# Design review: a minibinder for an organic solvent tolerance-like domain

The target is a bacterial organic solvent tolerance-like N-terminal domain-containing protein.

Target sequence: MISWKLMFYKLLFLILFPLSAFAQEYEITSENIEINTDLNTISYENKVFFSSENIKFSADELKLNQNNDSFTAIGTPIKITFFDGSEFIEGEAEIIQIDSEKLVLSKNVSVIKSGNKINSEKMVVKLKKNDKS

Starting binder sequence: SSRRKVKIQLRIRPKNGGRIKYRAEFQRLLLRLLRRIARALRNGDERRARRIIRRLKRIVRAEGLEVDIEIEVD

Computed backbone of the complex, before any changes:
Amino acid sequence: MISWKLMFYKLLFLILFPLSAFAQEYEITSENIEINTDLNTISYENKVFFSSENIKFSADELKLNQNNDSFTAIGTPIKITFFDGSEFIEGEAEIIQIDSEKLVLSKNVSVIKSGNKINSEKMVVKLKKNDKS
Amino acid sequence: SSRRKVKIQLRIRPKNGGRIKYRAEFQRLLLRLLRRIARALRNGDERRARRIIRRLKRIVRAEGLEVDIEIEVD
């Protein structure tokens, strides 16, 4: 009976994990969340961490604008790791913006790609791997 | 005519510095309740607004979170 109970527990964990993954597109943690009904925005304030499969970053503030489904983050600096379609890239910027098509890094941008440090004022990164031209 | 503007700020934070897990269904529920509070206040129905505020606080506190509501009426 032990092997049957272990198999049942494994099935429960598998079911729970897919259900949790289905309900979880990303995780956001912060000290404060502020919802503004007039602007249709959600603001995450202080010690913000954003985590998804392909993007992770720390920031001072994160704002979700529901009118255009975009994220804007501000930090001093933001530390970010993201998948660009071929590799994971580590970087810093003071401002990032994320929508369904792209990630934009702005102000004092520094990224490390394949061991090379690249500095810029602005960097635009396509997020979709399956983009057919 | 009445030119009431109702602005609601809802602040949510972890009770012990923990994580706030954000889900779309939870967000939609909070937004729906906040819009109902605003409507009740614009209509002068303070009793309904207070009742919805209590329900909103209960829902947030059931997640182990602290909640503050600030309301401005102009």

All structures and effects on binding described here are computed by a model, and none is measured.

## The binder's loop and first strand

The first candidate carries Lys21Glu, which reverses a charge in a binder loop. The starting design, which serves as the baseline, cannot be placed reliably on the target, so Lys21 has no assignable partners. Taken alone, the Lys21Glu variant is predicted to bind about as tightly as the baseline. Its placement is just as uncertain, and the replacement is set aside.

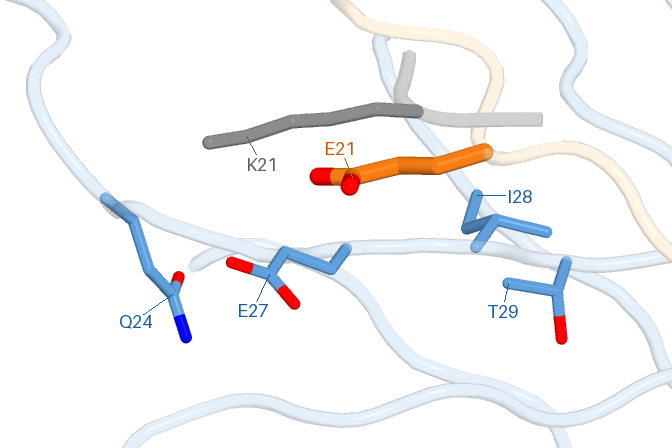
Lys21Glu is shown with the old side chain in gray, the new one in orange, and target Gln24, Glu27, Ile28 and Thr29 in blue. Here and below, any dashes link polar atoms that lie close in one sampled model; the discussion ignores those that don't recur across predictions.

Arg11Lys exchanges one positive side chain for another in the binder's first strand, where the contacts of Arg11 are likewise unknown. When modeled, it appears to leave binding essentially unaffected. No dependable binding mode emerges to interpret, and the baseline keeps its arginine.

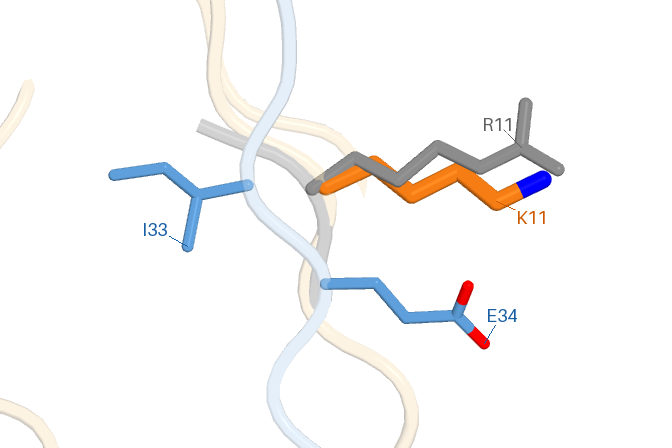
Arg11Lys is shown beside target Ile33 and Glu34.

Pro14Glu, further along that strand, replaces a rigid proline, also without defined contacts, with a flexible acidic residue. Judged against the baseline, the variant's predicted hold on the target is neither firmer nor looser. Removing proline frees a backbone amide for hydrogen bonding, but the complex remains unresolved and the starting design stays in place.

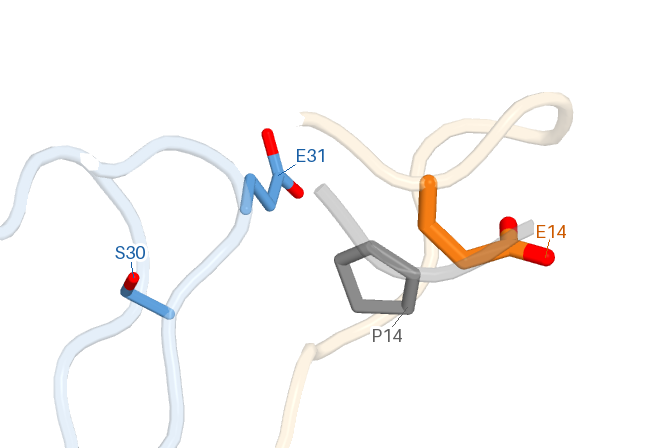
Pro14Glu is shown near target Ser30 and Glu31.

Ile20Tyr puts an aromatic side chain in the binder's loop, in place of a branched aliphatic one whose partners cannot be identified. The variant is expected to gain affinity for the target. The binder now takes a well-defined position, with the backbone of its Tyr20 hydrogen-bonded to the backbone of target Ser30. The ring has no evident partner, so the contacts do not explain why tyrosine helps, though it may favor a loop shape that can pair with the target. Ile20Tyr becomes part of the baseline.

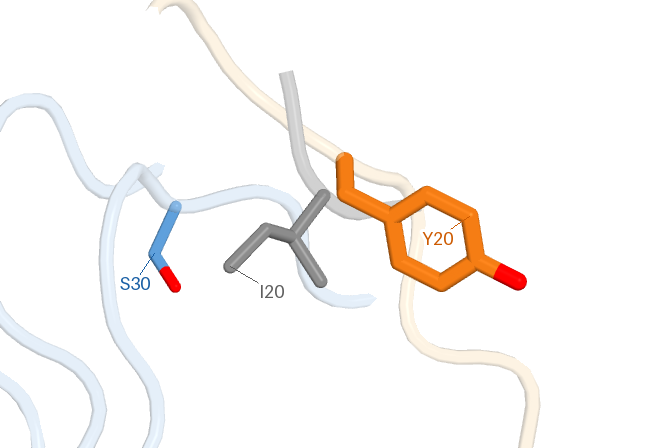
Ile20Tyr is shown with target Ser30, the old binder laid onto the new pose.

Tyr22Ala reduces a nearby loop side chain to a methyl group. In the baseline, binder Tyr22 pairs its backbone with target Ile28, rests against target Ser30, Ile33 and Tyr44, and hydrogen-bonds to the backbone of target Glu31. With this replacement, the binder's computed affinity falls. The model can no longer place the binder with confidence. Alanine could still make the backbone bond, which suggests that the missing side chain is what matters. The candidate is dropped.

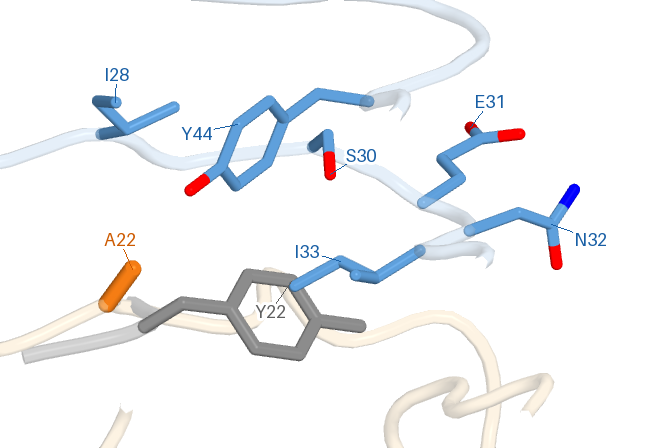
Tyr22Ala is shown among target Ile28, Ser30, Glu31, Ile33 and Tyr44.

Tyr22Gln offers the same target patch around Ile33 and Tyr44 a polar side chain of intermediate size. On its own, this variant may well bind less tightly than the baseline, according to the prediction. It too lacks a reliable binding mode. Glutamine can form hydrogen bonds but has no broad nonpolar face, so the site probably depends on the packing that an aromatic ring provides. The baseline is unchanged.

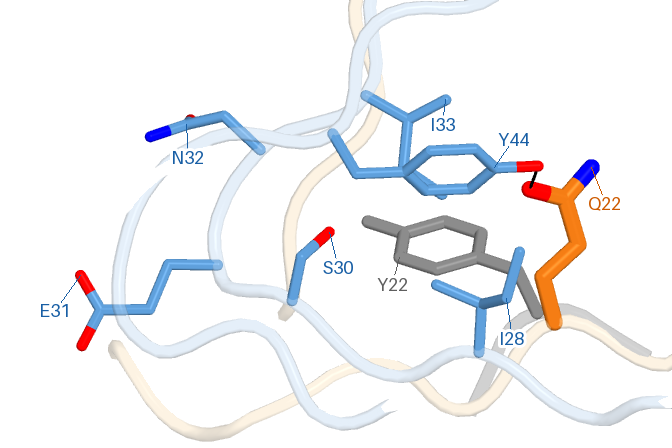
Tyr22Gln is shown among target Ile28, Ser30, Glu31, Ile33 and Tyr44.

Ile12Phe enlarges a hydrophobic residue in the first strand. Binder Ile12 is hydrogen-bonded to target Ile33, backbone to backbone, and also packs against it. What is modeled here is a ring in place of a branched chain, and it appears to impair binding. No trustworthy contacts remain. A plausible reading is that isoleucine, which favors strand geometry, fits a space between the paired strands that phenylalanine crowds. Ile12 stays.

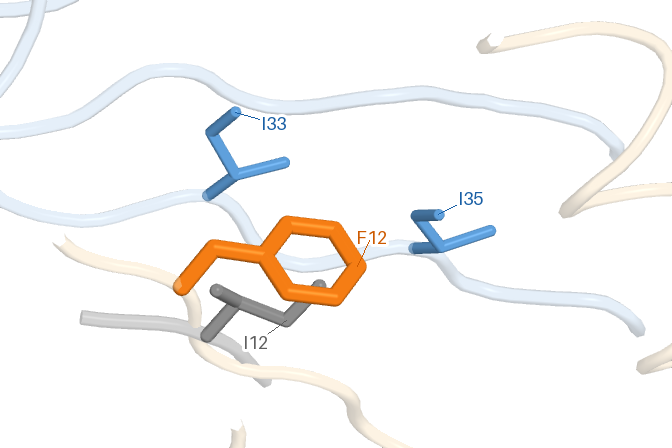
Ile12Phe is shown beside target Ile33 and Ile35.

Arg19Gln removes a positive charge from the binder's loop, where Arg19 lies against target Thr29, Ser30 and Lys47. Compared with the baseline, the variant's modeled grip is about equally firm. Gln19 keeps those neighbors, reaches target Phe49 and hydrogen-bonds to the backbone of target Lys47. The added contacts bring no clear benefit, perhaps because a polar group here trades bonds with water for similar bonds with protein. The replacement is not carried forward.

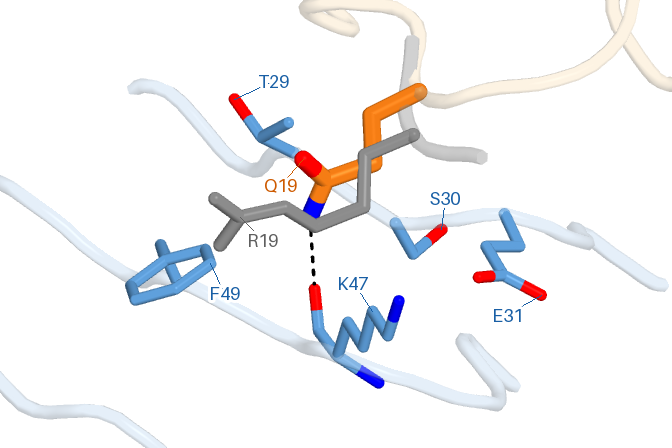
Arg19Gln is shown with target Thr29, Ser30, Lys47 and Phe49.

## The helix face

Leu31Gln makes a position on the binder's first helix polar. The original leucine touches target Ile42 and Gln66. The variant is predicted to keep roughly the affinity of the baseline. Binder Gln31 contacts target Ile35 and forms a hydrogen bond with target Gln66, so the new interactions may offset the loss of leucine's nonpolar packing. The baseline retains Leu31.

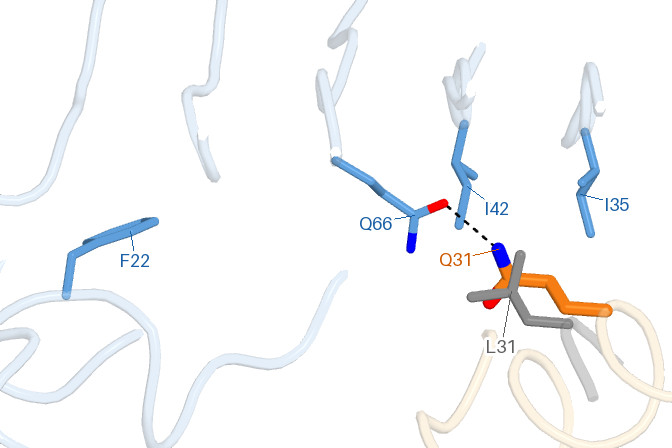
Leu31Gln is shown with target Ile35, Ile42 and Gln66.

Leu34Phe sits about a turn further along the helix, where binder Leu34 leans on target Ile35 and Thr37. Once the binder is modified in this way, its predicted affinity falls. Its position on the target also becomes uncertain. Both residues are hydrophobic, which points to size or shape: the rigid ring may keep the helix from settling against the target strand. The replacement is discarded.

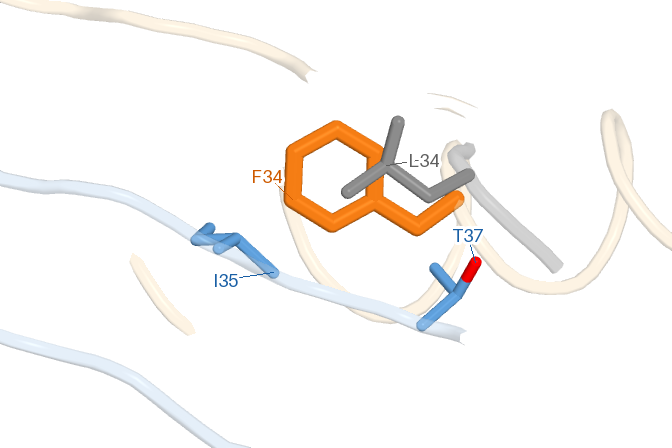
Leu34Phe is shown with target Ile35 and Thr37, the variant laid onto the earlier design's pose.

## Along the paired strands

Ile8Tyr places a large aromatic residue early in the binder's first strand. Ile8 packs against target Thr37 and hydrogen-bonds to it through the backbone, including a direct pairing of the two main chains. Taken alone, the variant may well bind less tightly than the baseline in the model. It has no convincing docked arrangement. As at binder position 12, a ring replacing isoleucine may disturb the close approach that backbone pairing requires. Ile8 is kept.

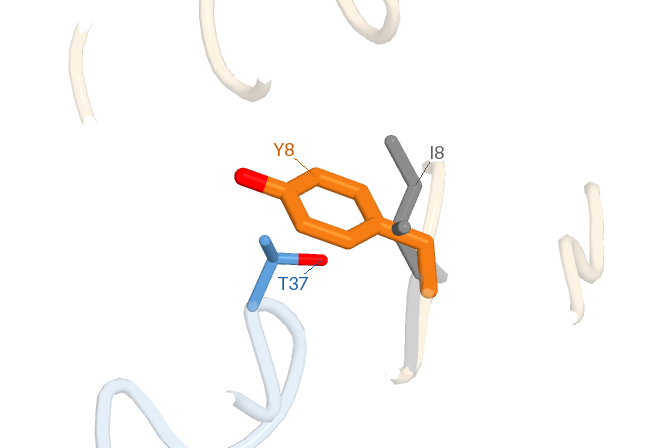
Ile8Tyr is shown with target Thr37, the variant laid onto the earlier design's pose.

Pro14Ser introduces a small polar residue at the other end of the strand, where binder Pro14 only grazes target Glu31. As modeled, the replacement appears to leave binding much as it is. Ser14 pairs its backbone with that of target Glu31 and also hydrogen-bonds to that backbone through its side chain. Elsewhere, binder Arg13 comes to touch target Asn32, and binder Lys21 meets target Thr29. Why these additions bring no gain is unclear, although bonds at a strand's end may be too exposed to add much. The baseline keeps Pro14.

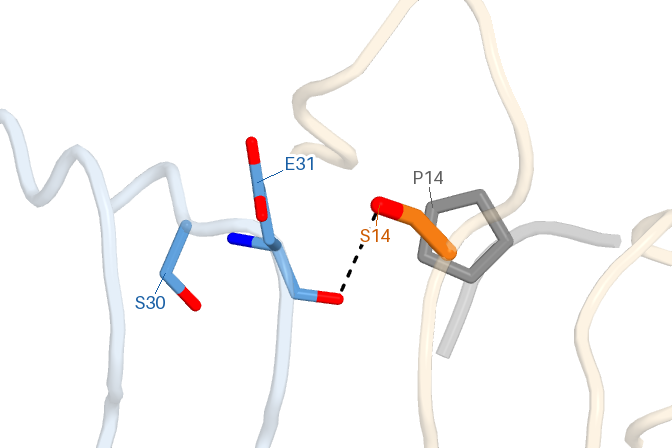
Pro14Ser is shown near target Ser30 and Glu31.

Leu10Tyr alters the middle of the strand, where binder Leu10 both pairs with the backbone of target Ile35 and packs against that residue. Judged against the baseline, the variant's predicted hold is far looser. The model finds no dependable placement for it. Target Ile35 is also contacted by the binder's helix, so position 10 probably lies in a snug nonpolar junction with little room for a ring or its hydroxyl. Leu10 remains.

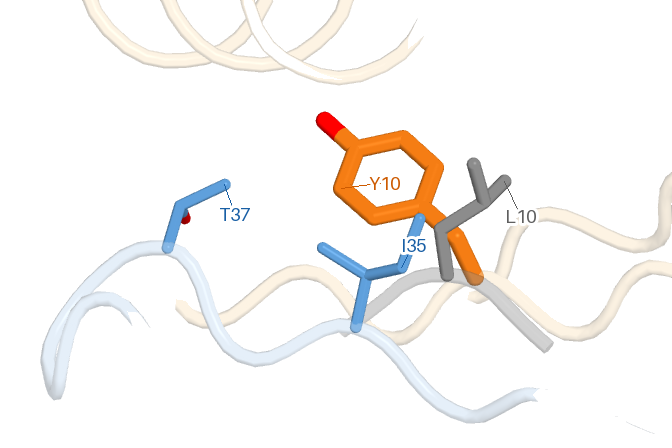
Leu10Tyr is shown beside target Ile35 and Thr37.

Gln9Leu makes the adjacent strand position nonpolar. Binder Gln9 lies against target Glu34 and hydrogen-bonds to it. The variant is expected to gain a great deal of affinity. Leu9 gives up the hydrogen bond but packs against both Glu34 and Asn36 of the target. Polar side chains have carbon stems that leucine can cover, and this packing may be worth more than an exposed hydrogen bond. Leucine may also steady the strand itself. The baseline becomes Gln9Leu/Ile20Tyr.

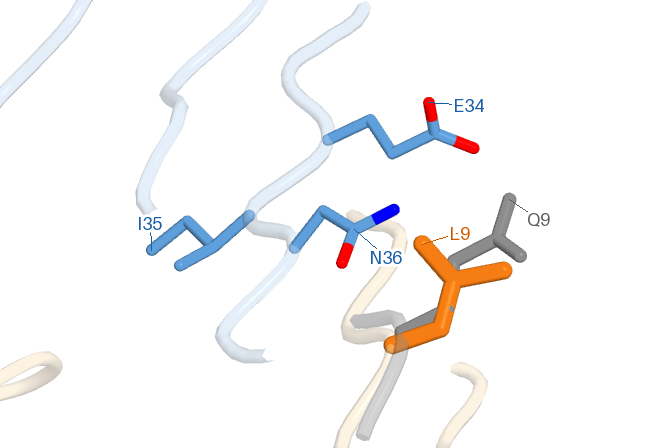
Gln9Leu is shown with target Glu34, Ile35 and Asn36.

## The loop around target Ser30

Tyr22Trp exchanges the loop's phenol ring for a larger indole. Binder Tyr22 contacts target Ser30, Ile33 and Tyr44, with hydrogen bonds to the backbones of target Ile28 and Glu31. Through this replacement, the binder's computed affinity rises sharply. Trp22 preserves the backbone pairing with target Ile28 and spreads across target Ile28, Thr29, Asn32, Ile33 and Tyr44. It hydrogen-bonds to target Ser30, while the bond to target Glu31 disappears. Elsewhere, binder Leu31 gains contact with target Ile35, and binder Pro14 loses contact with target Glu31.

Together with the alanine and glutamine results, this suggests that the patch rewards a broad aromatic surface, which tryptophan supplies while still offering a hydrogen-bond donor. Tyr22Trp joins the baseline.

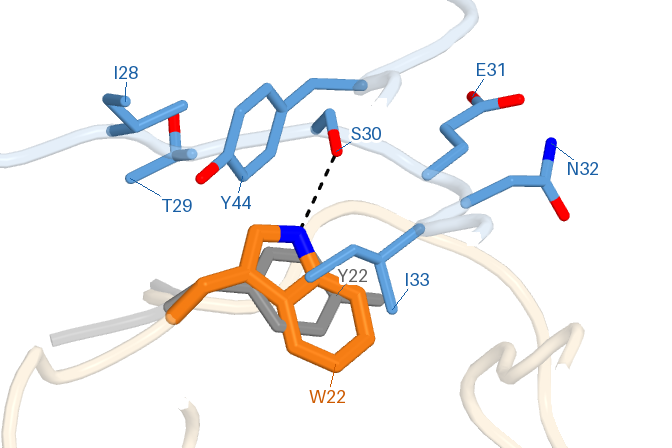
Tyr22Trp is shown among target Ile28, Thr29, Ser30, Asn32, Ile33 and Tyr44.

Arg19Lys shortens a loop side chain while keeping its charge. In the current baseline, binder Arg19 touches target Ser30, Lys47 and Phe49. By itself, the replacement is predicted to leave binding about as tight as before. Lys19 stays against target Ser30 and Lys47 but no longer reaches Phe49. Since glutamine is also tolerated, the exact side chain here seems to matter little. The baseline keeps Arg19.

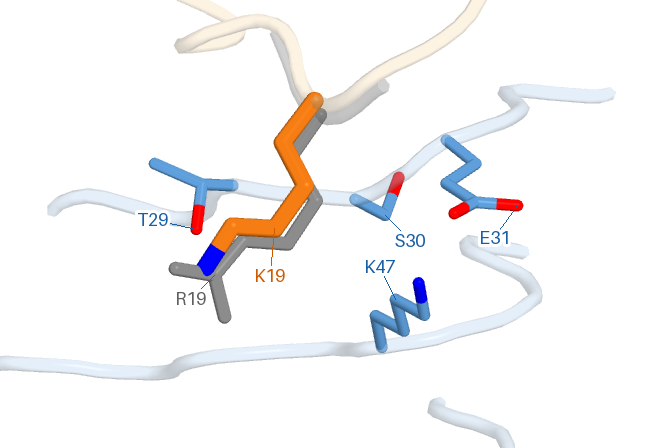
Arg19Lys is shown with target Thr29, Ser30, Glu31 and Lys47, the old binder laid onto the new pose.

## The interface as a whole

The best design is Gln9Leu/Ile20Tyr/Tyr22Trp. Its complex is modeled with confidence, and it is predicted to bind far better than the starting design.

Final binder sequence: SSRRKVKILLRIRPKNGGRYKWRAEFQRLLLRLLRRIARALRNGDERRARRIIRRLKRIVRAEGLEVDIEIEVD

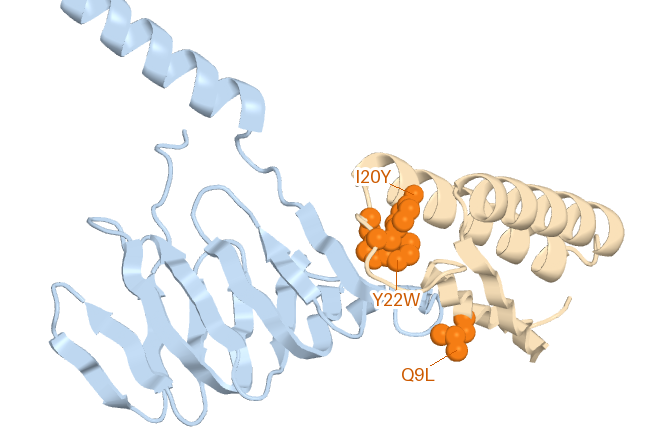
The whole final complex is shown with the target in pale blue, the binder in pale orange, and the side chains of Gln9Leu/Ile20Tyr/Tyr22Trp as orange spheres.

The predictions favor a binder that pairs its backbone with the target's strands. Binder Ile8, Leu10 and Ile12 pair with target Thr37, Ile35 and Ile33, respectively, and binder Tyr20 and Trp22 continue the pattern with target Ser30 and Ile28. The binder's helix adds cover, with Leu30, Leu31 and Leu34 on target Ile35 and binder Gln27 on target Ile33 and Tyr44. Salt bridges link binder Arg11 to target Glu34 and binder Lys21 to target Glu27. Their value is uncertain, because those positions are varied only in designs that lack a defined complex.

Among side chains, the predictions favor a large aromatic at binder position 22, with tryptophan the best of those tried, and leucine at position 9, even though it faces polar residues. Tyrosine is preferred to isoleucine at position 20 for reasons the contacts leave open. Binder positions 14, 19 and 31 tolerate the replacements tried, but extra hydrogen bonds there bring no predicted gain. The changes to avoid are removing the ring at position 22 and introducing one at positions 8, 12, 34 and especially 10, where the model prefers the existing isoleucines and leucines.